# Minibinder mutations against a zinc-responsive transcriptional regulator

The target was a zinc-responsive transcriptional regulator from Spirochaetia.

Target sequence: MSMKIGEVAKRTDLAVSAIRYYESIGLVKPVNRSESGYRLYDPKCVDRILFIRKAQQSGLELQQISELLNLQGKEFTSQVCKTVQALIQRRRNELSDRIQKMQQMDRALQKLEKACVTRGVDFCPAISSLIDETMEEKSAKTQKTKPGKSKQGNRF

Starting binder sequence: SREAMEAIIDELFEFIKELREEVREADSSGSSSSEERDALNALMGLLTDAIFSLLSALRSSESSQ

This is the structural model for those sequences.
């Protein structure tokens, strides 16, 4: 199913000029031309443009994006595969650590919720301990620090 | 869900950026082997393929509404 650049712009939420620019630097190309000479694009072109936009939003430069697109579809030796598996395992370990930290935060918020129910909603004395524990910083505001009697707030 | 797929795409781009930094650090120190560099590039290619699959899935769900 082919489409003109205006429909591509709608589907990618980009100006036509941005799509033309990607084409001019070789990141995108039409799949055909109509009888009238208009450039025609397919859904794969849409996906490629969406990839480029998301990559730029993530801070990648256009040359870096071109390099990524050129890395697709390559075959690997068994030794390269083993190293890839190790790289993935390292990332999984990093994700596991992040999950554990988020679970700590969930447990701390559960204690805060319980403390507020027990004492009412005006002040939850566990908030300072939560911030210190989950942020791994001394509340720098210890110097200014603690409102005495408890009120709801980020003071702690 | 759409929000979950978009968040995964963002995380995959962060992973790609870390792998690119590893290539650059290895190049500047001269310590990387050919096999290590090939593996970093292979993983970035696989992550790129995964991002395309997710984007295609997001587009298909929108057009099927």
């Amino acid at each position: 199913m082919s489409m003109k650049i205006g429909e591509v712009a709608k589907r990618t939420d980009l100006a036509v000029s941005a799509i033309r620019y990607y084409e001019s630097i070789g990141l995108v190309k039409p799949v055909n031309r109509s009888e009238s000479g208009y450039r025609l694009y397919d859904p794969k072109c849409v996906d490629r443009i969406l990839f480029i936009r998301k990559a730029q939003q993530s801070g990648l430069e256009l040359q870096q994006i071109s390099e990524l697109l050129n890395l697709q579809g390559k075959e690997f030796t068994s030794q390269v595969c083993k190293t890839v598996q190790a790289l993935i395992q390292r990332r999984r370990n990093e994700l596991s650590d992040r999950i554990q930290k988020m679970q700590q935060m969930d447990r701390a918020l559960q204690k805060l919720e319980k403390a507020c129910v027990t004492r009412g909603v005006d002040f939850c004395p566990a908030i300072s301990s939560l911030i210190d524990e989950t942020m791994e910083e001394k509340s720098a505001k210890t110097q200014k620090t603690k409102p005495g009697k408890s009120k709801q707030g980020n003071r702690f | 869900s759409r929000e979950a797929m978009e968040a995964i795409i963002d995380e995959l781009f962060e992973f790609i950026k870390e792998l690119r930094e590893e290539v650059r650090e290895a190049d500047s120190s001269g310590s990387s082997s050919s096999e290590e560099r090939d593996a970093l590039n292979a993983l970035m290619g696989l992550l790129t393929d995964a991002i395309f699959s997710l984007l295609s899935a997001l587009r298909s769900s929108e057009s099927s509404q």

All structures and binding outcomes described here were predicted by computation, and none was measured.

## I51L/F52Y

Predicted affinity decreased with I51L/F52Y in helix 2, so the starting sequence remained the working design. Binder Leu51 still lay against target Phe51. Binder Tyr52 gained a hydrogen bond to the backbone of target Lys44 but lost the phenylalanine's contacts with target Leu69 and Gln72. Either mutation could have been responsible.

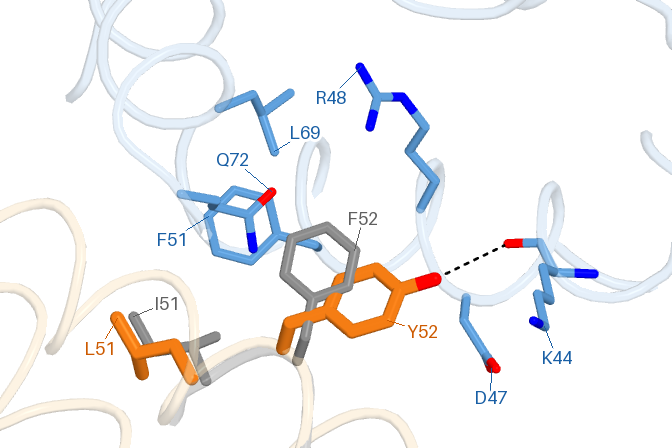
F52Y and I51L near target Lys44, Phe51 and Leu69, with old side chains gray, new ones orange and target residues blue. Each close-up shows one of several predicted models, with close polar atoms joined by dashes; the text goes by what most predictions agree on, which may be fewer bonds.

## R20M/F52L

R20M/F52L left computed binding about level and was not kept. In helix 1, Met20 traded arginine's salt bridge to target Glu67 for contact with target Leu68. The smaller binder Leu52 retained target Asp47 and Phe51 but no longer reached Arg48, Leu69 or Gln72. The lost contacts were apparently dispensable or compensated.

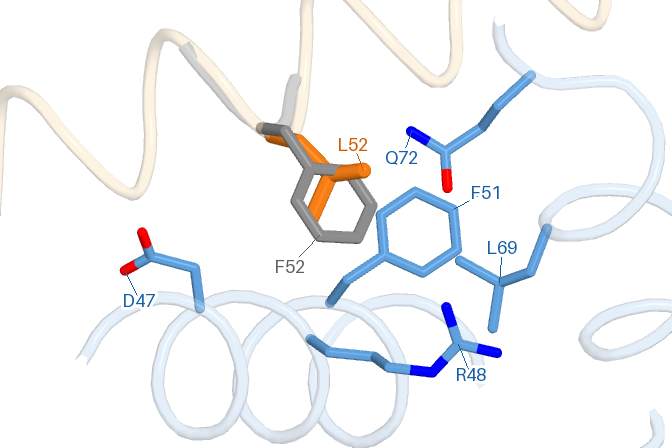
F52L among target Asp47, Arg48, Phe51, Leu69 and Gln72.

## E35W/R59Y

The E35W/R59Y design roughly matched the working design in silico and was set aside. Early in helix 2, Trp35 only grazed target Gln79, where glutamate had rested. At the far end, Tyr59 replaced a salt bridge to target Asp47 with packing against target Leu50 and a hydrogen bond to Arg53, possibly an even exchange.

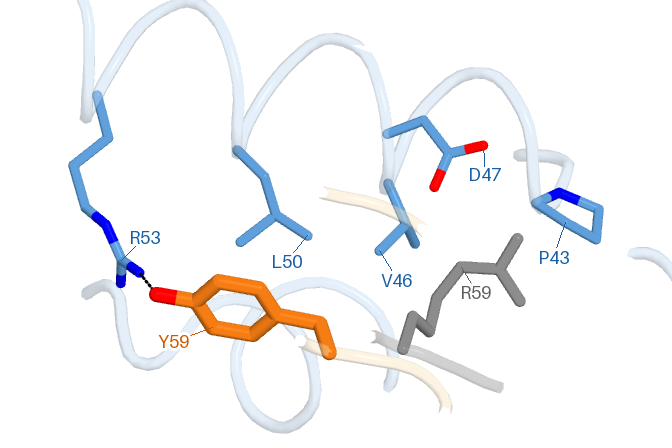
R59Y beside target Asp47, Leu50 and Arg53.

## I16F/E22R

Computed binding went down sharply with I16F/E22R in helix 1, and both were dropped. Binder Phe16 touched target Leu60 as well as Leu68, while Arg22 turned a salt bridge with target Arg90 into a meeting of positive charges. Helix 2 also lost contacts. Repulsion, crowding by the ring, or both may explain the fall.

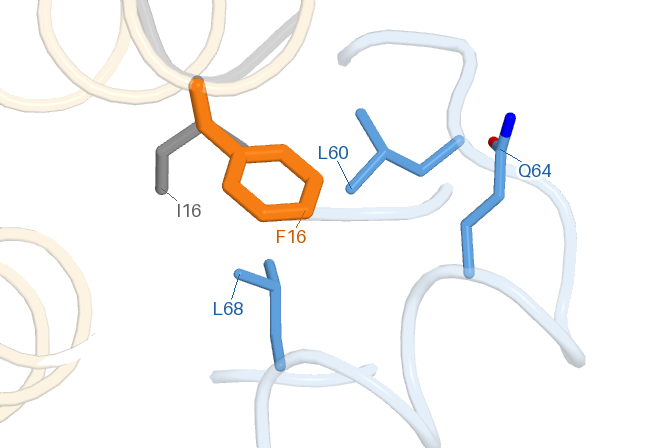
I16F near target Leu60, Gln64 and Leu68.

## F13H/E35R

By the model, F13H/E35R was far less likely to bind, and it was discarded. The binder could not be placed reliably, so its new contacts were unknown. Phe13 in helix 1 had nestled among target Phe51, Lys54, Ala55, Ser58 and Leu60. A polar histidine may suit that largely nonpolar patch poorly, though binder Arg35 could also have contributed.

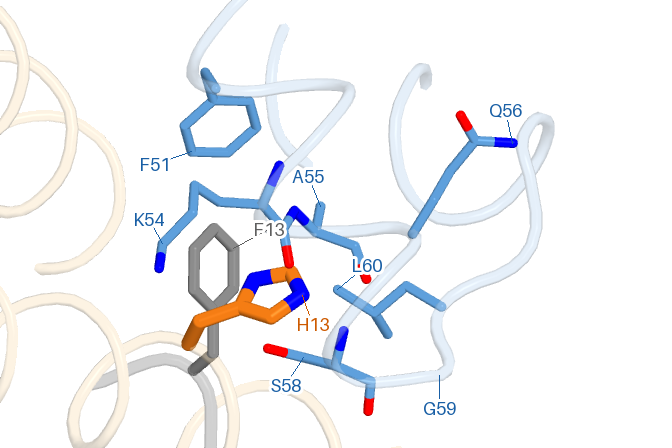
F13H laid onto the earlier design's pose, near target Phe51, Ala55 and Leu60.

## E18M/R59M

Predicted affinity held steady with E18M/R59M, leaving the working design unchanged. In helix 1, Met18 gave up a salt bridge to target Arg91 but also removed a like charge beside target Glu94, effects that may have cancelled. Binder Met59 leaned on target Leu50 instead of pairing with Asp47.

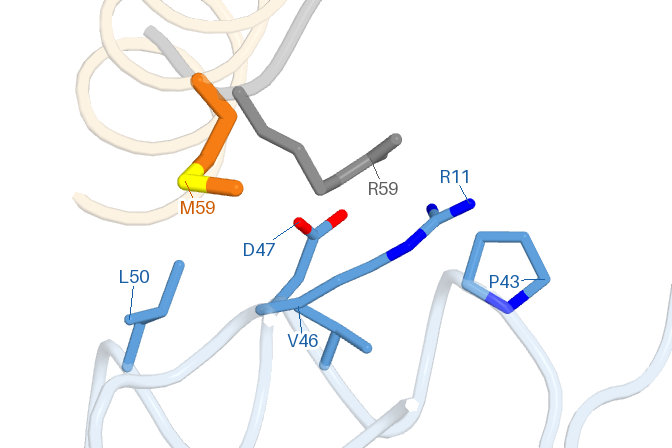
R59M near target Asp47 and Leu50.

## E35K/F52M

E35K/F52M made little difference to computed binding and was not adopted. Binder Lys35 only brushed target Gln79. Binder Met52 kept target Arg48 and Phe51 from the ring's wider set of neighbours, suggesting, as leucine had, that this position did not require an aromatic side chain.

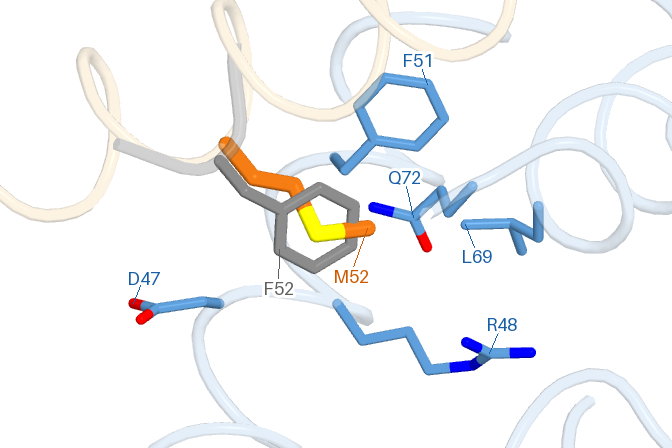
F52M beside target Arg48, Phe51 and Leu69.

## F13M/A39L

F13M/A39L underperformed the working design in silico and was dropped. Binder Met13 occupied the phenylalanine's patch but fell short of target Leu60. In helix 2, Leu39 reached target Val80 in addition to Thr83, while binder Glu22 lost its salt bridge to target Arg90. Either the missing ring or the added bulk may have altered the fit.

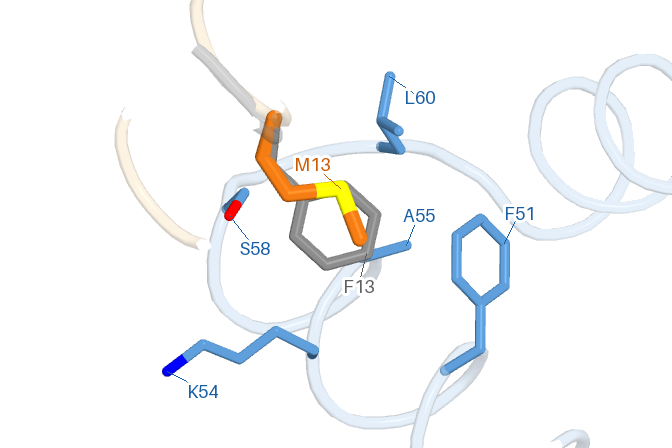
F13M among target Phe51, Lys54, Ala55, Ser58 and Leu60.

## K17S/F52Y

With K17S/F52Y, predicted affinity decreased steeply, and neither was kept. Lys17 in helix 1 had hydrogen-bonded to the backbone of target Ser58 and lain along target Leu60. The short serine lost the bond and most of that contact. Binder Tyr52 again missed target Leu69 and Gln72, but so had the tolerated leucine and methionine, pointing instead to its hydroxyl or the lost lysine.

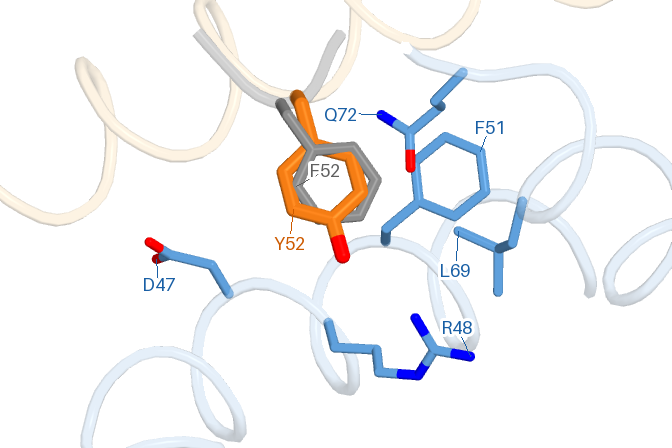
F52Y near target Asp47, Arg48 and Phe51.

## E18M/L46D

The model scored E18M/L46D below the working design, which stayed in place. Binder Asp46, in helix 2, still met target Phe76, but Met18 had no stable partner and binder Glu11 and Phe15 lost their hold on target Arg91. Since E18M had been tolerated earlier, the likelier cause was a carboxylate replacing leucine against an aromatic ring.

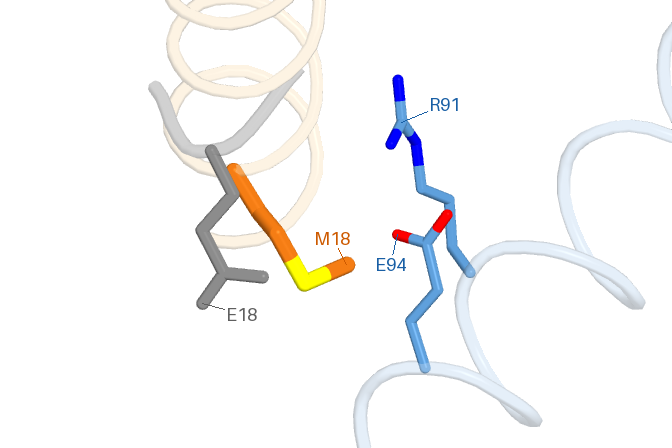
E18M near target Arg91 and Glu94.

## L40H/G45K

Predicted affinity increased with L40H/G45K in helix 2, and this became the working design. Binder His40 preserved leucine's contact with target Leu87. Where glycine had hardly reached the target, Lys45 stretched across target Leu71, Gln72, Lys74 and Phe76. Its long aliphatic stem plausibly filled unused space, although neither mutation was tested alone.

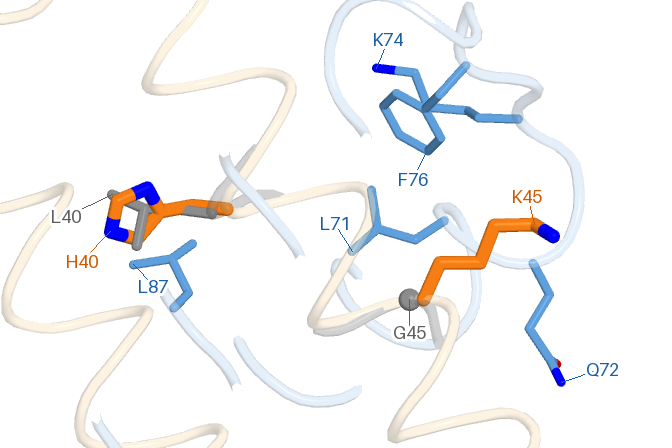
G45K and L40H with target Leu71, Gln72, Lys74, Phe76 and Leu87.

## E35I/S56E

Adding E35I/S56E made computed binding go up, and both helix 2 mutations were carried forward. Like their predecessors, binder Ile35 only skimmed the area around target Gln79 and Val80, and binder Glu56 scarcely met target Asp47. Elsewhere, binder Arg59 gained target Pro43, while binder Ile9 and Asp10 lost target Lys54. These contacts did not explain the gain.

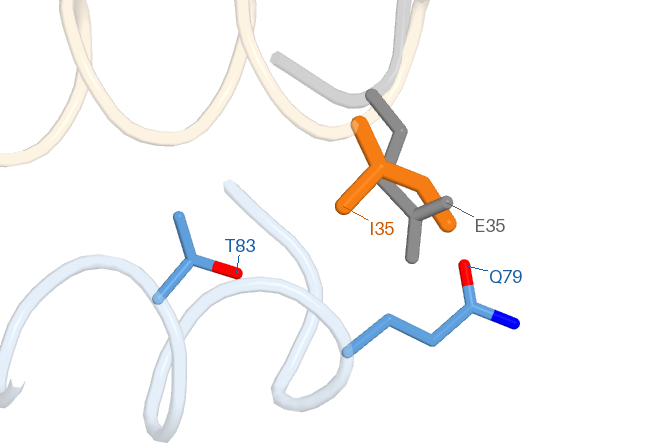
E35I near target Gln79 and Thr83.

## D38Q/A42G

D38Q/A42G in helix 2 underperformed the updated working design in silico and was discarded. Binder Gln38 made firmer contact with target Val80, but Gly42 lacked the methyl group that had rested on target Phe76. That loss, or glycine's tendency to loosen helices, may have outweighed the added contact.

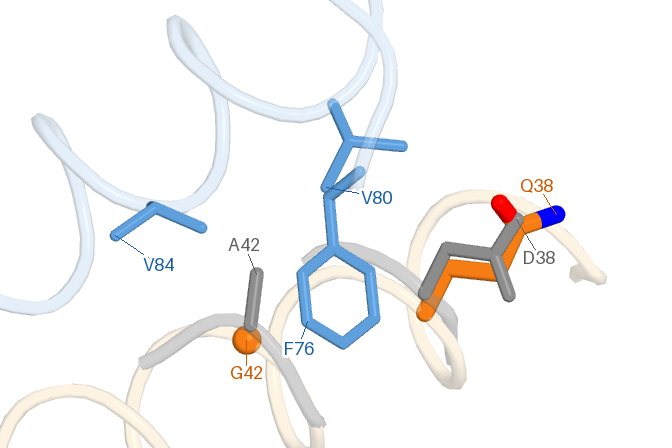
D38Q and A42G beside target Phe76, Val80 and Val84.

## T48L/I51Y

T48L/I51Y was less likely to bind, by the model, and was not retained. Both enlarged helix 2 side chains still met target Phe51. However, binder Phe13 lost target Leu60, and binder Lys17 lost its hydrogen bond to target Ser58, suggesting that the bulk disturbed the seating of helix 1.

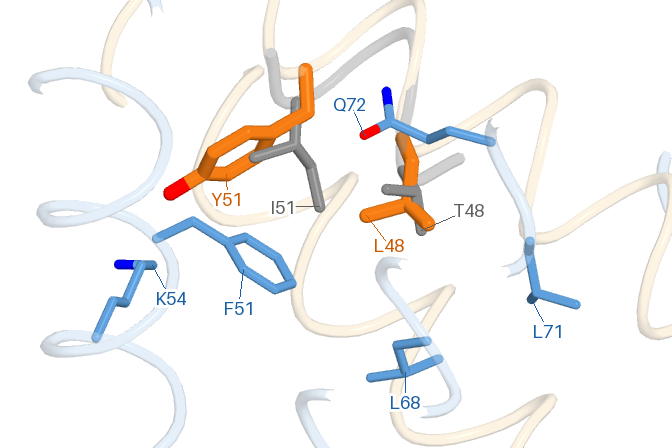
T48L and I51Y near target Phe51, Lys54 and Gln72.

## I16L/R59Q

Computed binding went down with I16L/R59Q, so the working design stood. Binder Leu16 kept target Leu68, while Gln59 exchanged target Pro43 and the Asp47 salt bridge for Leu50. Earlier designs had tolerated losing that bridge, so the altered branching at binder position 16 may have mattered.

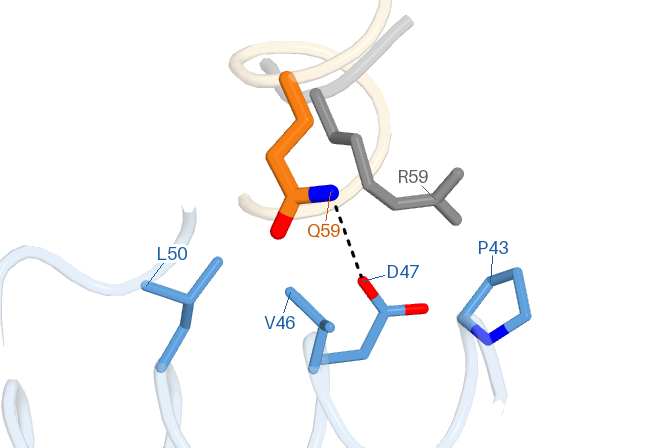
R59Q among target Pro43, Val46, Asp47 and Leu50.

## E11W/I51L

E11W/I51L scored below the working design in the prediction and was dropped. Glu11 in helix 1 had formed salt bridges with target Arg91 and Arg98, whereas tryptophan simply lay against target Arg91 and Leu95. Lost charge pairing was a plausible cause, but binder Leu51, though still on target Phe51, had also featured in an earlier decline.

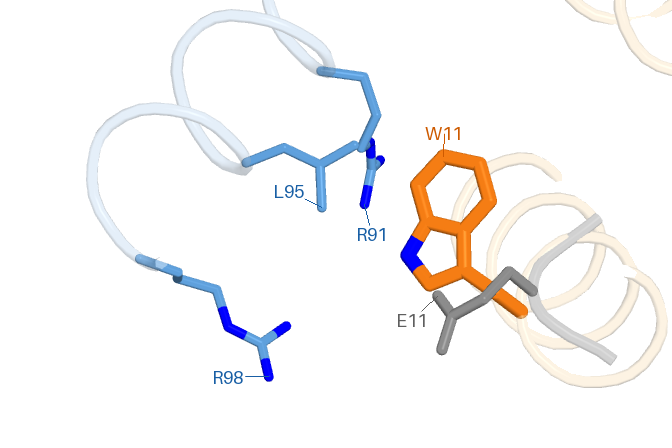
E11W beside target Arg91, Leu95 and Arg98.

## D38Y/E56I

Predicted affinity decreased for D38Y/E56I, and neither was adopted. Both positions had been marginal to the interface. Binder Tyr38 now covered target Phe76 and Val80 and hydrogen-bonded to the backbone of Thr77, while binder Ile56 pressed on target Asp47. The added contacts did not explain the decline, though isoleucine is a poor partner for a carboxylate.

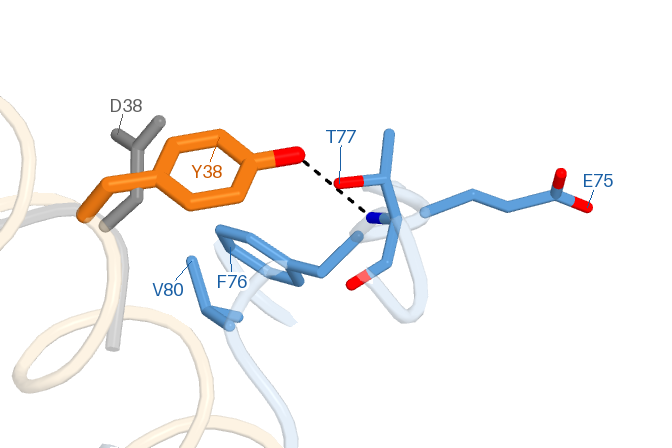
D38Y near target Phe76, Thr77 and Val80.

## R24T/F52V

R24T/F52V underperformed in silico and was set aside. Position 24 in helix 1 made no lasting target contact with either side chain. Binder Val52 retained only target Phe51, losing Asp47, Arg48, Leu69 and Gln72. Valine was perhaps too short, or too poor a helix former, where leucine and methionine had sufficed.

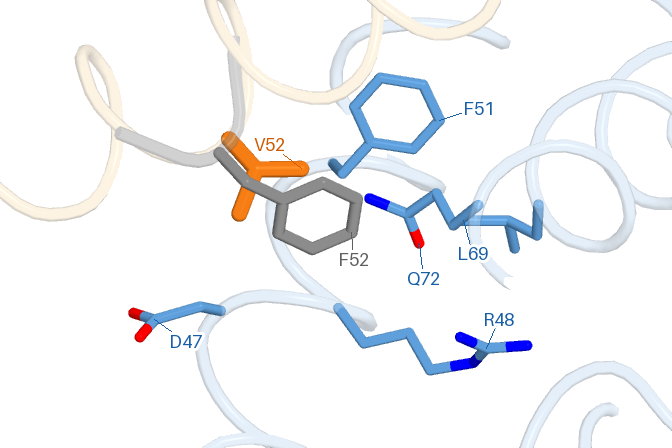
F52V among target Asp47, Arg48, Phe51, Leu69 and Gln72.

## Final design: E35I/L40H/G45K/S56E

The best design by prediction combined L40H/G45K with E35I/S56E. It outperformed the starting binder in silico, and its interface was modelled with confidence.

Final binder sequence: SREAMEAIIDELFEFIKELREEVREADSSGSSSSIERDAHNALMKLLTDAIFSLLEALRSSESSQ

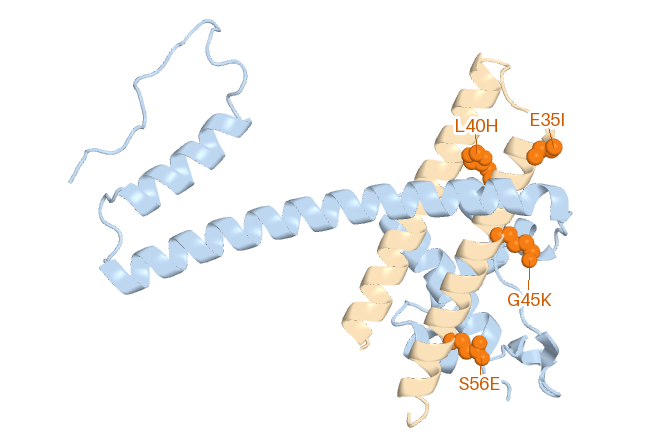
The final complex, with the target pale blue, the binder pale orange and side chains that differ from the start as orange spheres.

## What the predictions favored

Mutations came in pairs, so preferences at single positions remained inferences. On binder helix 1, the predictions favored Phe13 in the patch between target Phe51 and Leu60, Ile16 against target Leu68, and Lys17 reaching the backbone of target Ser58. They also favored acidic residues at binder positions 11 and 22, facing target Arg90, Arg91 and Arg98.

On helix 2, they favored Ala42, Leu46 and a long Lys45 around target Phe76, with His40 on target Leu87. Target Phe51 was best served by binder Thr48, Ile51 and a sizeable nonpolar residue at 52 (phenylalanine, leucine or methionine). Binder Ile35 and Glu56 helped as a pair for unclear reasons, and positions 18, 20 and 59 tolerated some substitution.

Binder changes to avoid, by the model, included a positive charge facing target Arg90, aspartate at 46, glycine at 42, histidine or methionine at 13, tyrosine or valine at 52, and extra bulk at 16, 38, 48 or 51.